The site on this ImmA/IrrE family metallo-endopeptidase from Bacillaceae poses a problem of mixed chemistry. Aromatic and aliphatic side chains from its helices and loops lie among polar and charged groups, so a binder has to cover greasy surface while leaving those groups with either a partner or access to water. The binder here is a 92-residue minibinder that presents its third and fourth helices and the loop that follows. All structures and binding effects are computed rather than measured, and they may be mistaken.

Target sequence: MLYSTIEKIVIDGYKEIKVLSIDDLCIENIAHRMNIELHFTDKKTATTLFPDFTFINIHKYFPSYLKTWAFFHEIGHPVLHAVDQRMAVKTVSDFMEIQANRFALHASMPIHLVRYMDHITPYTLAHMFNVPLWAAERRMLQLESRYLLGQSF

Starting binder sequence: MTTDEEAQEIIEAARRMIENGASAADDLIEAAERYEYAFRLFSDDRLLEAYVHVVMAFNSNSDLSEDQRRRLERIIEHLEMAMFWDPPRRNN

Computed backbone of the complex, before any changes:
Amino acid sequence: MLYSTIEKIVIDGYKEIKVLSIDDLCIENIAHRMNIELHFTDKKTATTLFPDFTFINIHKYFPSYLKTWAFFHEIGHPVLHAVDQRMAVKTVSDFMEIQANRFALHASMPIHLVRYMDHITPYTLAHMFNVPLWAAERRMLQLESRYLLGQSF
Amino acid sequence: MTTDEEAQEIIEAARRMIENGASAADDLIEAAERYEYAFRLFSDDRLLEAYVHVVMAFNSNSDLSEDQRRRLERIIEHLEMAMFWDPPRRNN
């Protein structure tokens, strides 16, 4: 079975923190195992790096599926862009947002767990992994593309 | 036309729906549908504020018609995509 670079990174990272089943994918559990302080407040979703730990805030009024997405978007996107100047930062920030979304698709619906599903649709992905339907739709395109290129799960 | 005024219209319609219930839902739906293609152009603060208000209005009302519920769910989905998925925003 061939895995892409990002798939290997996600699989190996999850093995290291013992995320081996869908039940382990709860964002509070992942945060605990990654030494991330996860909070839900009425402030903007943001990540702050401290010397000894990472702090992630997610907006408390987000629905559960959007809290999941916001979490993976933040951990795939370190706060490096927060130090850049606004004009040049806009272009770099846009590239970082693209990479964060790609990471979030793989990390929220990871290939080593998707392969055990009996029936894979955007709806079953969204329900099983507690993600937005629009994210599951994008993941489905990745999975279909992988199959068409002769790669299996 | 300013995107702040468009976002504010959505926010105010959502507040009326929170206060007055499903009888105000059509005003919110129509305002949000009118400006849907511009969601990506809202500033981050205004987009977040509009989103939170629409979700609060939706969750506060159990007596929406099937059509109202479906249209609000689609509006919510498009706001989420504007916040997290769509191409880079422009502050025009």

At the outset, the binder's Leu48, Tyr51 and Val52 in helix 3 lie against the target's stretch from His59 to Leu66. Binder residues Glu77, Glu80 and Met81 in helix 4 gather around target Trp134, with Phe84 and the loop residue Trp85 further along. Each candidate mutates the parent, meaning the best binder so far, and is compared with it.

The first candidate, Phe84Tyr, comes out ahead in the prediction. Phe84, at the end of helix 4, packs against the target's Phe62, Leu66, Trp69 and Ala70 and makes a backbone hydrogen bond with target Asn101. Tyrosine keeps all of this and also reaches the target's His73 and Trp134. Its hydroxyl shows no hydrogen bond, so the gain probably comes from filling the pocket more completely. Tyr84 is carried forward.

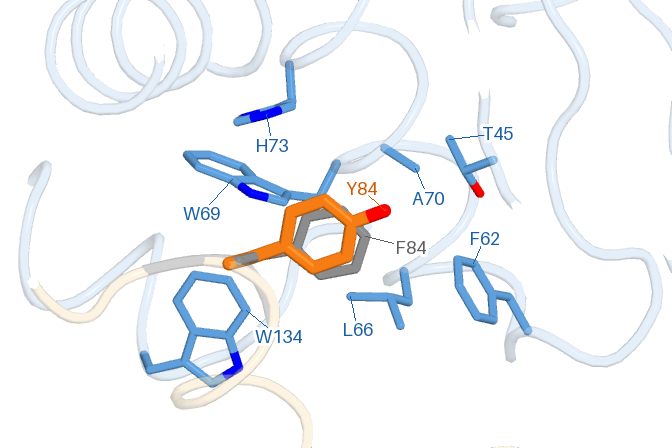
Phe84Tyr among the target's Phe62, Leu66, Trp69, Ala70, His73 and Trp134, with the old side chain gray, the new one orange and target residues blue. Only one of the repeated predictions is pictured each time, with dashes for its possible hydrogen bonds; the discussion ignores those that don't recur across predictions.

With Tyr84Ala, predicted affinity is far lower. The model can no longer place the binder with confidence, so there are no new contacts to read. A methyl group cannot span the space that the ring occupies between target Phe62 and Trp69, which suggests that this packing anchors the complex.

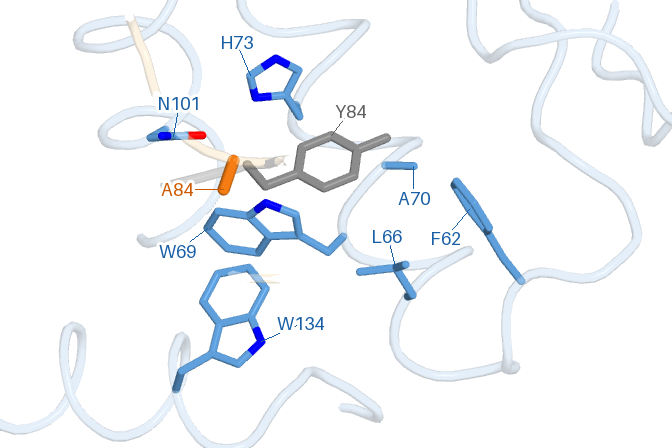
Tyr84Ala laid onto the parent's pose, with the target's Phe62, Leu66, Trp69 and His73.

Tyr51Phe, in helix 3, is predicted to be deleterious. Either ring lies against the target's Phe62, Pro63 and Leu66, and the binder's Trp85 even gains a backbone hydrogen bond to target Asn101. The contacts do not explain the loss, though the hydroxyl may suit a partly solvated position.

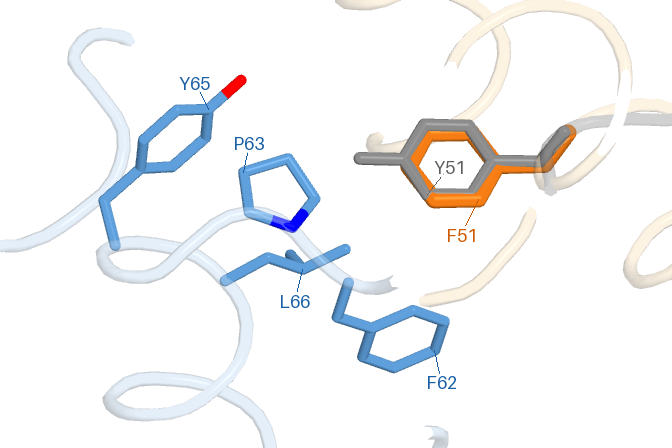
Tyr51Phe beside the target's Phe62, Pro63, Tyr65 and Leu66.

Met56Phe comes out behind in the prediction. In the parent, this helix 3 methionine rests on target Tyr61, whereas phenylalanine finds no lasting contact. A flexible chain can apparently bend toward the tyrosine in a way that a rigid ring cannot.

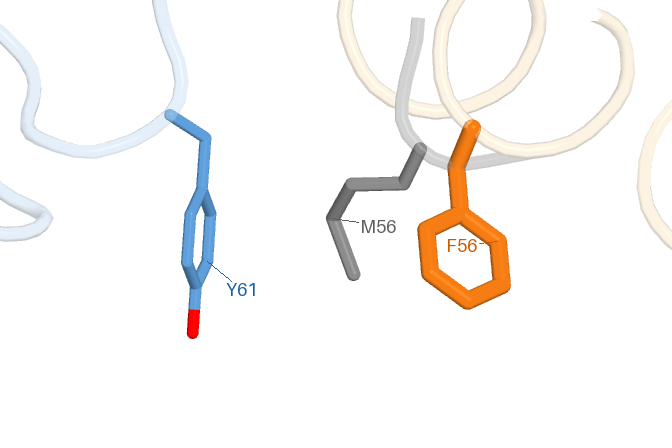
Met56Phe near the target's Tyr61.

Leu48Tyr and Trp85Glu together are predicted to be neutral. Tyr48 in helix 3 keeps the leucine's contacts with the target's Lys44, His59 and Phe62, and adds packing and hydrogen bonds with target Thr45. Glu85 forms a salt bridge with target Arg138 but gives up the tryptophan's packing against the target's Trp69, Asn101, Leu105 and Trp134. Elsewhere, binder Pro87 meets target Asp94 and Ile98, while binder Tyr84 loses touch with target Phe62 and Ala70. New polar bonds may be offsetting lost packing, but the effects of the two mutations cannot be separated. Neither is kept.

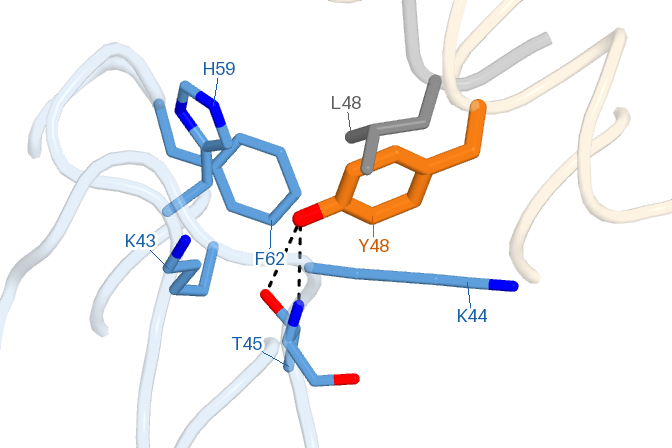
Leu48Tyr with the target's Lys44, Thr45, His59 and Phe62.

Glu80Leu falls far behind in the prediction, and its placement on the target becomes uncertain. Glu80 in helix 4 does two jobs: it packs against the target's Tyr65, Leu66 and Trp134, and it hydrogen bonds with that same tyrosine and tryptophan. Leucine offers only the packing. The likely lesson is that the hydroxyl and indole NH of these aromatic residues need an acceptor, however hydrophobic the patch looks.

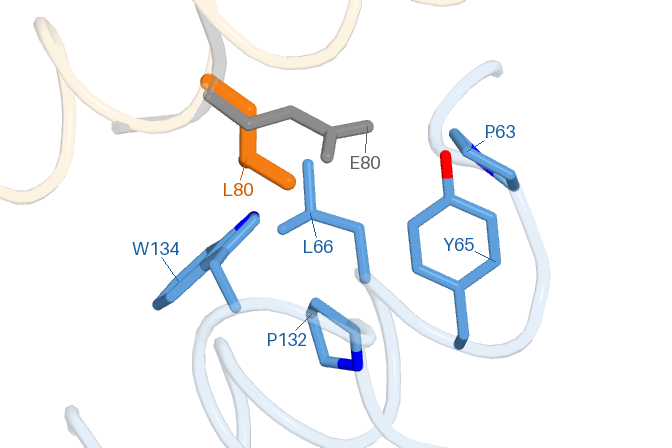
Glu80Leu superimposed on the parent's pose, near the target's Tyr65, Leu66 and Trp134.

For Met56Ser, predicted affinity is lower. The methionine's contact with target Tyr61 disappears, presumably because serine is too short. A small polar side chain and a bulky aromatic one thus lose the same interaction, which points to reach and flexibility as the useful properties here.

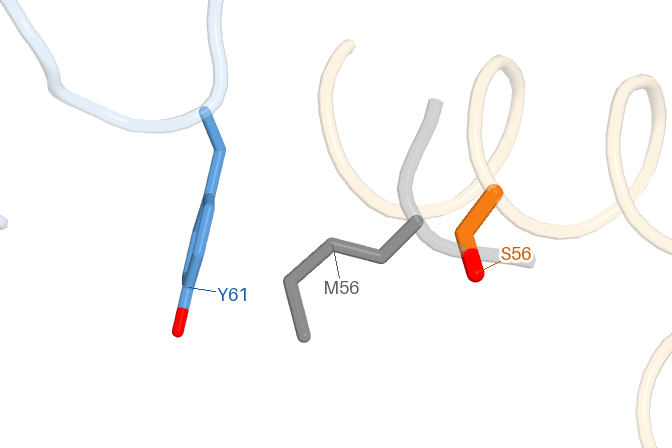
Met56Ser and the target's Tyr61.

Tyr84Asn is predicted to be strongly deleterious, and no dependable binding arrangement emerges. Asparagine is polar, but it lacks the broad face that tyrosine lays against the target's Phe62, Leu66 and Trp69. It would probably leave a cavity, and its amide would be costly to strip of water among such neighbors.

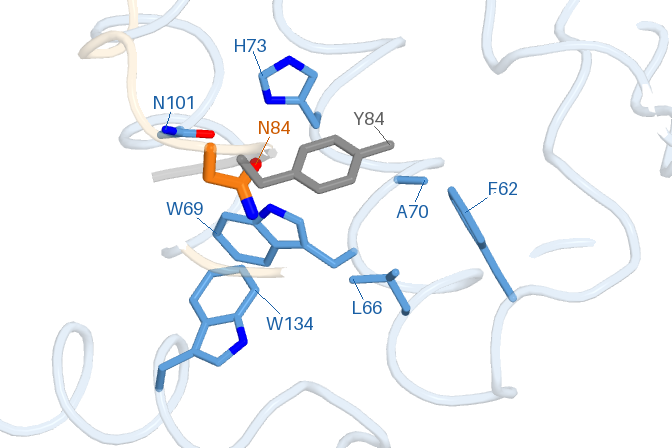
Tyr84Asn overlaid on the parent's pose, amid the target's Phe62, Leu66, Trp69 and Asn101.

Tyr84Val also comes out far behind in the prediction. Valine still touches the target's Phe62, Leu66, Trp69 and Trp134, but misses Ala70 and His73, and its backbone hydrogen bond moves from target Asn101 to Trp69. The binder's Met83, Trp85 and Pro87 pick up contacts, while its Leu48, Tyr51 and Val52 lose theirs with the target's Lys44, Phe62 and His59, respectively. The binder seems to shift around the smaller side chain at the expense of helix 3, so hydrophobicity alone does not appear to replace the ring.

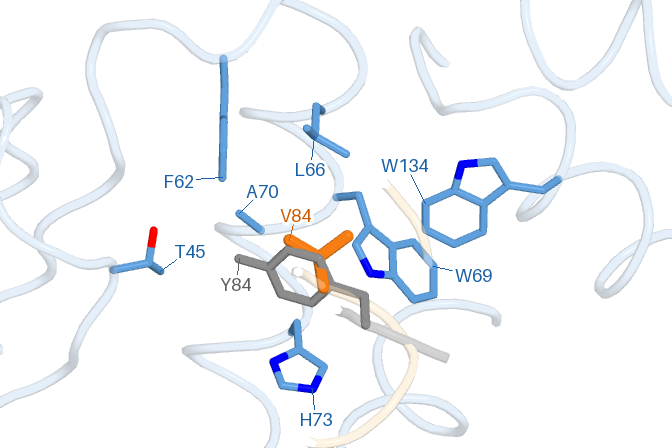
Tyr84Val with the target's Phe62, Leu66, Trp69, Ala70, His73 and Trp134.

When Tyr84Met is paired with Pro88Asn, predicted affinity is much lower. The model settles on no reliable complex. The pair removes both the ring in the pocket and a loop proline that lies against target Asp94. Losing the ring would fit the earlier results at position 84, but a looser loop could contribute too.

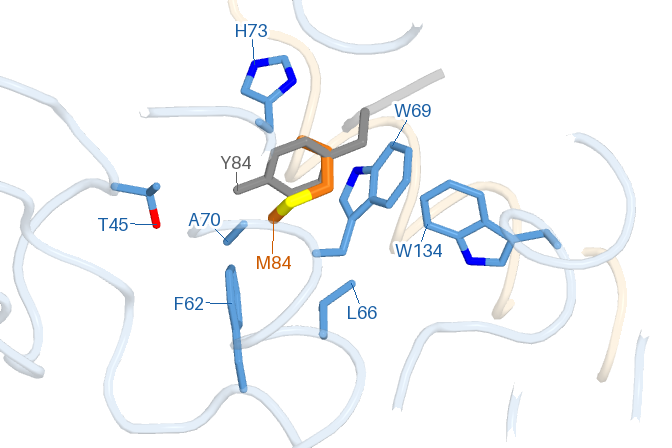
Tyr84Met among the target's Phe62, Leu66, Trp69 and His73.

The combination of Leu48Trp and Glu80Tyr is predicted to be strongly deleterious, with the binding geometry left unresolved. Tryptophan brings much more bulk to the leucine's place by the target's Lys44, His59 and Phe62, while tyrosine replaces the carboxylate that bonds with target Tyr65 and Trp134. Given the leucine result at position 80, losing the glutamate may suffice, and the effect of Trp48 itself remains unknown.

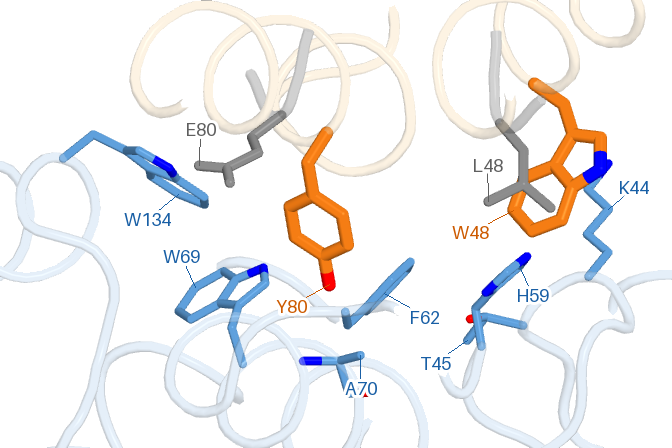
Glu80Tyr and Leu48Trp, shown with the target's Lys44, His59, Phe62, Trp69 and Trp134.

Ser43Lys with Ile76Met comes out ahead in the prediction. Position 43, in a binder loop, has no persistent contact with the target before or after. In helix 4, Ile76 only grazes target Tyr65, and methionine brushes both Tyr65 and Pro63. Binder Val55 now packs against target Pro63 as well. A snugger fit around that proline is plausible, but the contact changes are small and neither mutation can be credited alone. Both join Tyr84 in the parent.

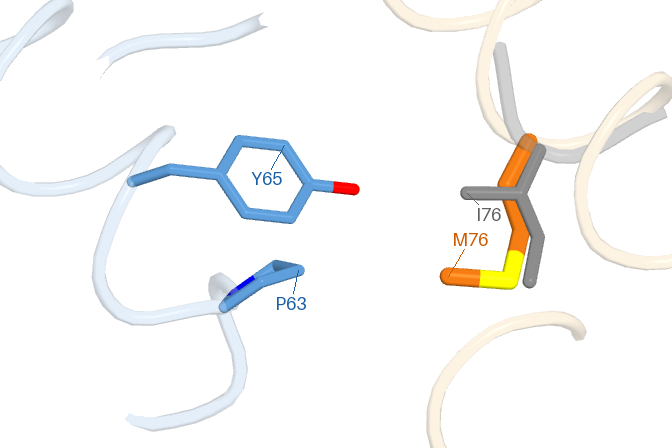
Ile76Met beside the target's Pro63 and Tyr65.

Predicted affinity is lower for Met56Lys combined with Glu77Ser. Lysine preserves the methionine's packing on target Tyr61. Glu77 in helix 4 lies against target Trp134, close to the like charge of target Glu137. Serine removes that potential repulsion but scarcely reaches the tryptophan, so the lost packing may outweigh any electrostatic relief.

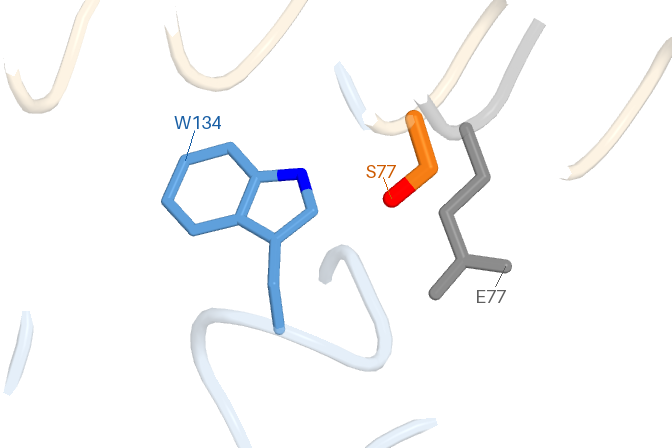
Glu77Ser next to the target's Trp134.

Met56Lys on its own is predicted to be neutral. Its long, flexible chain lies on target Tyr61 as methionine does, and the charged tip can presumably stay in water. This fits the need for reach suggested by serine and phenylalanine, and it implicates Glu77Ser in the previous candidate's loss. The parent keeps Met56.

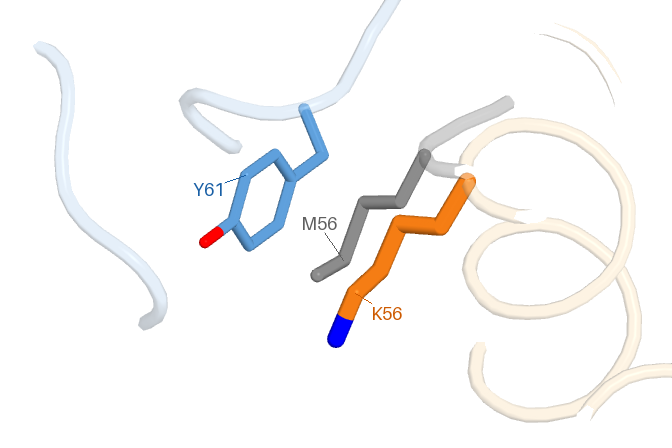
Met56Lys alongside the target's Tyr61.

Met81Gln comes out level with the parent in the prediction. Glutamine retains this helix 4 position's packing against target Trp134 and adds a hydrogen bond to target Arg138, while the backbone of binder Arg89 bonds with target Lys90. The new bonds may only repay the cost of taking polar groups out of water. The mutation is not adopted.

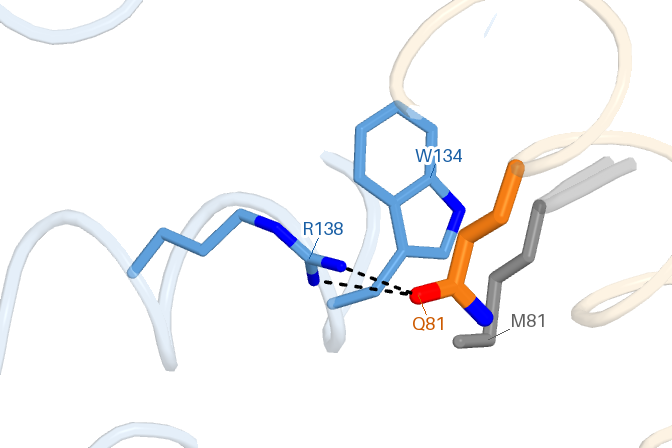
Met81Gln with the target's Trp134 and Arg138.

Combining Met56Lys and Met81Gln leaves predicted affinity about the same. Lys56 still rests on target Tyr61, and Gln81 again packs on target Trp134 and bonds with Arg138. Both positions seem to accept a long polar side chain that preserves the packing, with no hidden benefit from the pairing. The parent stands.

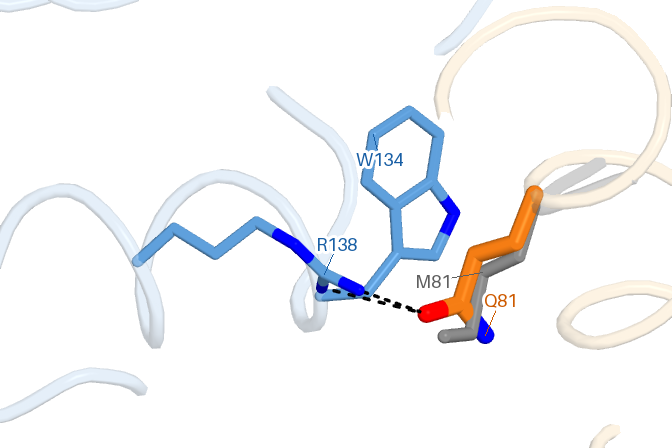
Met81Gln near the target's Trp134 and Arg138, in the candidate that also carries Met56Lys.

Met76Lys is predicted to be strongly deleterious. Lysine keeps a glancing contact with target Tyr65 and loses the one with Pro63, too small a change to explain the result, since isoleucine also lacks the proline contact. A charge may be poorly solvated here, or may disturb the binder's own packing. The same swap that is tolerated at position 56 evidently does not transfer to position 76.

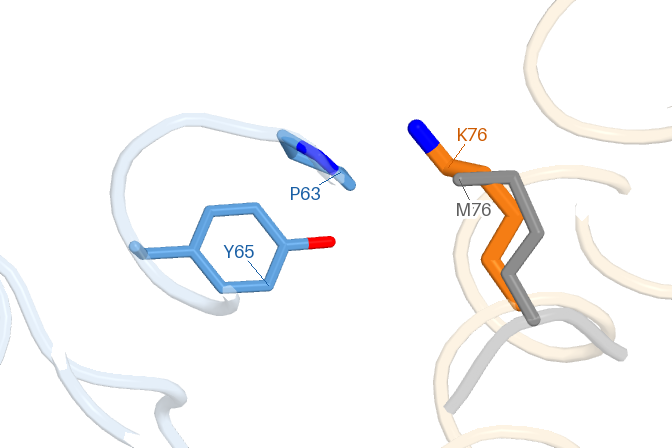
Met76Lys by the target's Pro63 and Tyr65.

Glu80Asn together with Tyr84Phe falls far behind in the prediction, and the model finds no convincing placement. Phenylalanine gives up the reach to target His73, but it supports a complex in the starting design, so suspicion falls mainly on Asn80. Shorter and uncharged, asparagine probably cannot reproduce the glutamate's hydrogen bonds with target Tyr65 and Trp134, although this pair does not isolate it.

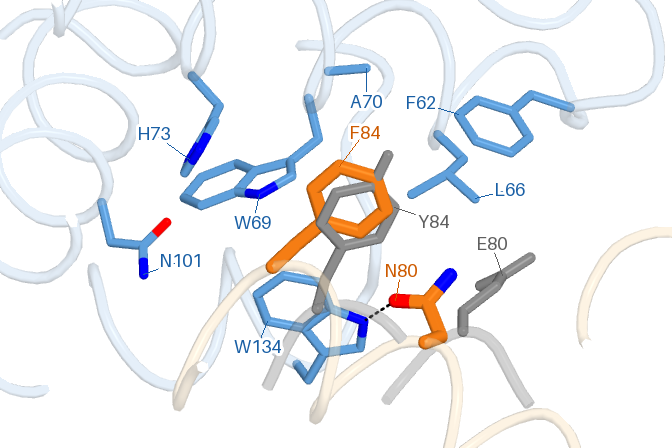
Tyr84Phe and Glu80Asn, with the target's Phe62, Leu66, Trp69, His73 and Trp134.

The best design overall carries Ser43Lys, Ile76Met and Phe84Tyr. It comes out far ahead of the starting design in the prediction, and its interface is modelled with confidence.

Final binder sequence: MTTDEEAQEIIEAARRMIENGASAADDLIEAAERYEYAFRLFKDDRLLEAYVHVVMAFNSNSDLSEDQRRRLERIMEHLEMAMYWDPPRRNN

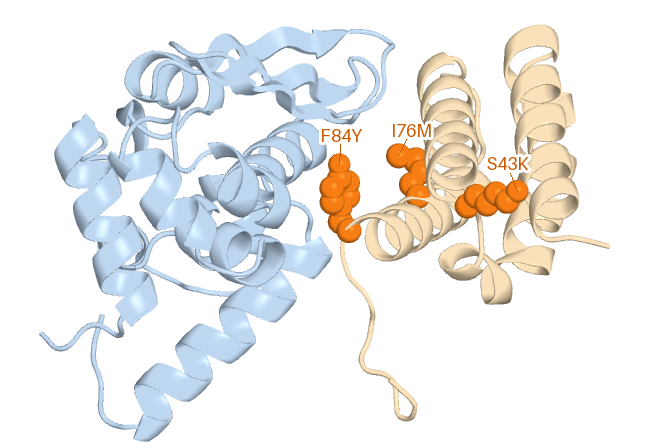
The whole final complex, with the target pale blue, the binder pale orange and the side chains that differ from the start as orange spheres.

The predictions favor a binder built around positions 84 and 80. Position 84 needs a large aromatic ring, preferably tyrosine, against the target's Phe62, Leu66, Trp69, Ala70 and His73. Position 80 favors glutamate, which combines packing with hydrogen bonds to target Tyr65 and Trp134. Around these anchors, the predictions prefer tyrosine to phenylalanine at 51, a long flexible chain such as methionine or lysine at 56, and enough length at 77 to lie against target Trp134. Methionine and glutamine serve about equally at 81. Methionine at 76 and lysine at 43 are favored as a pair. Leu48, Val52, Val55 and Trp85 complete the binder's packing, though their separate contributions are untested.

The changes that the predictions disfavor most are shrinking the ring at 84, replacing the carboxylate at 80 and putting lysine at 76. Extra hydrogen bonds or salt bridges around the edges bring no net predicted gain in these candidates, so the priority is to cover the target's aromatic residues closely while satisfying their polar groups.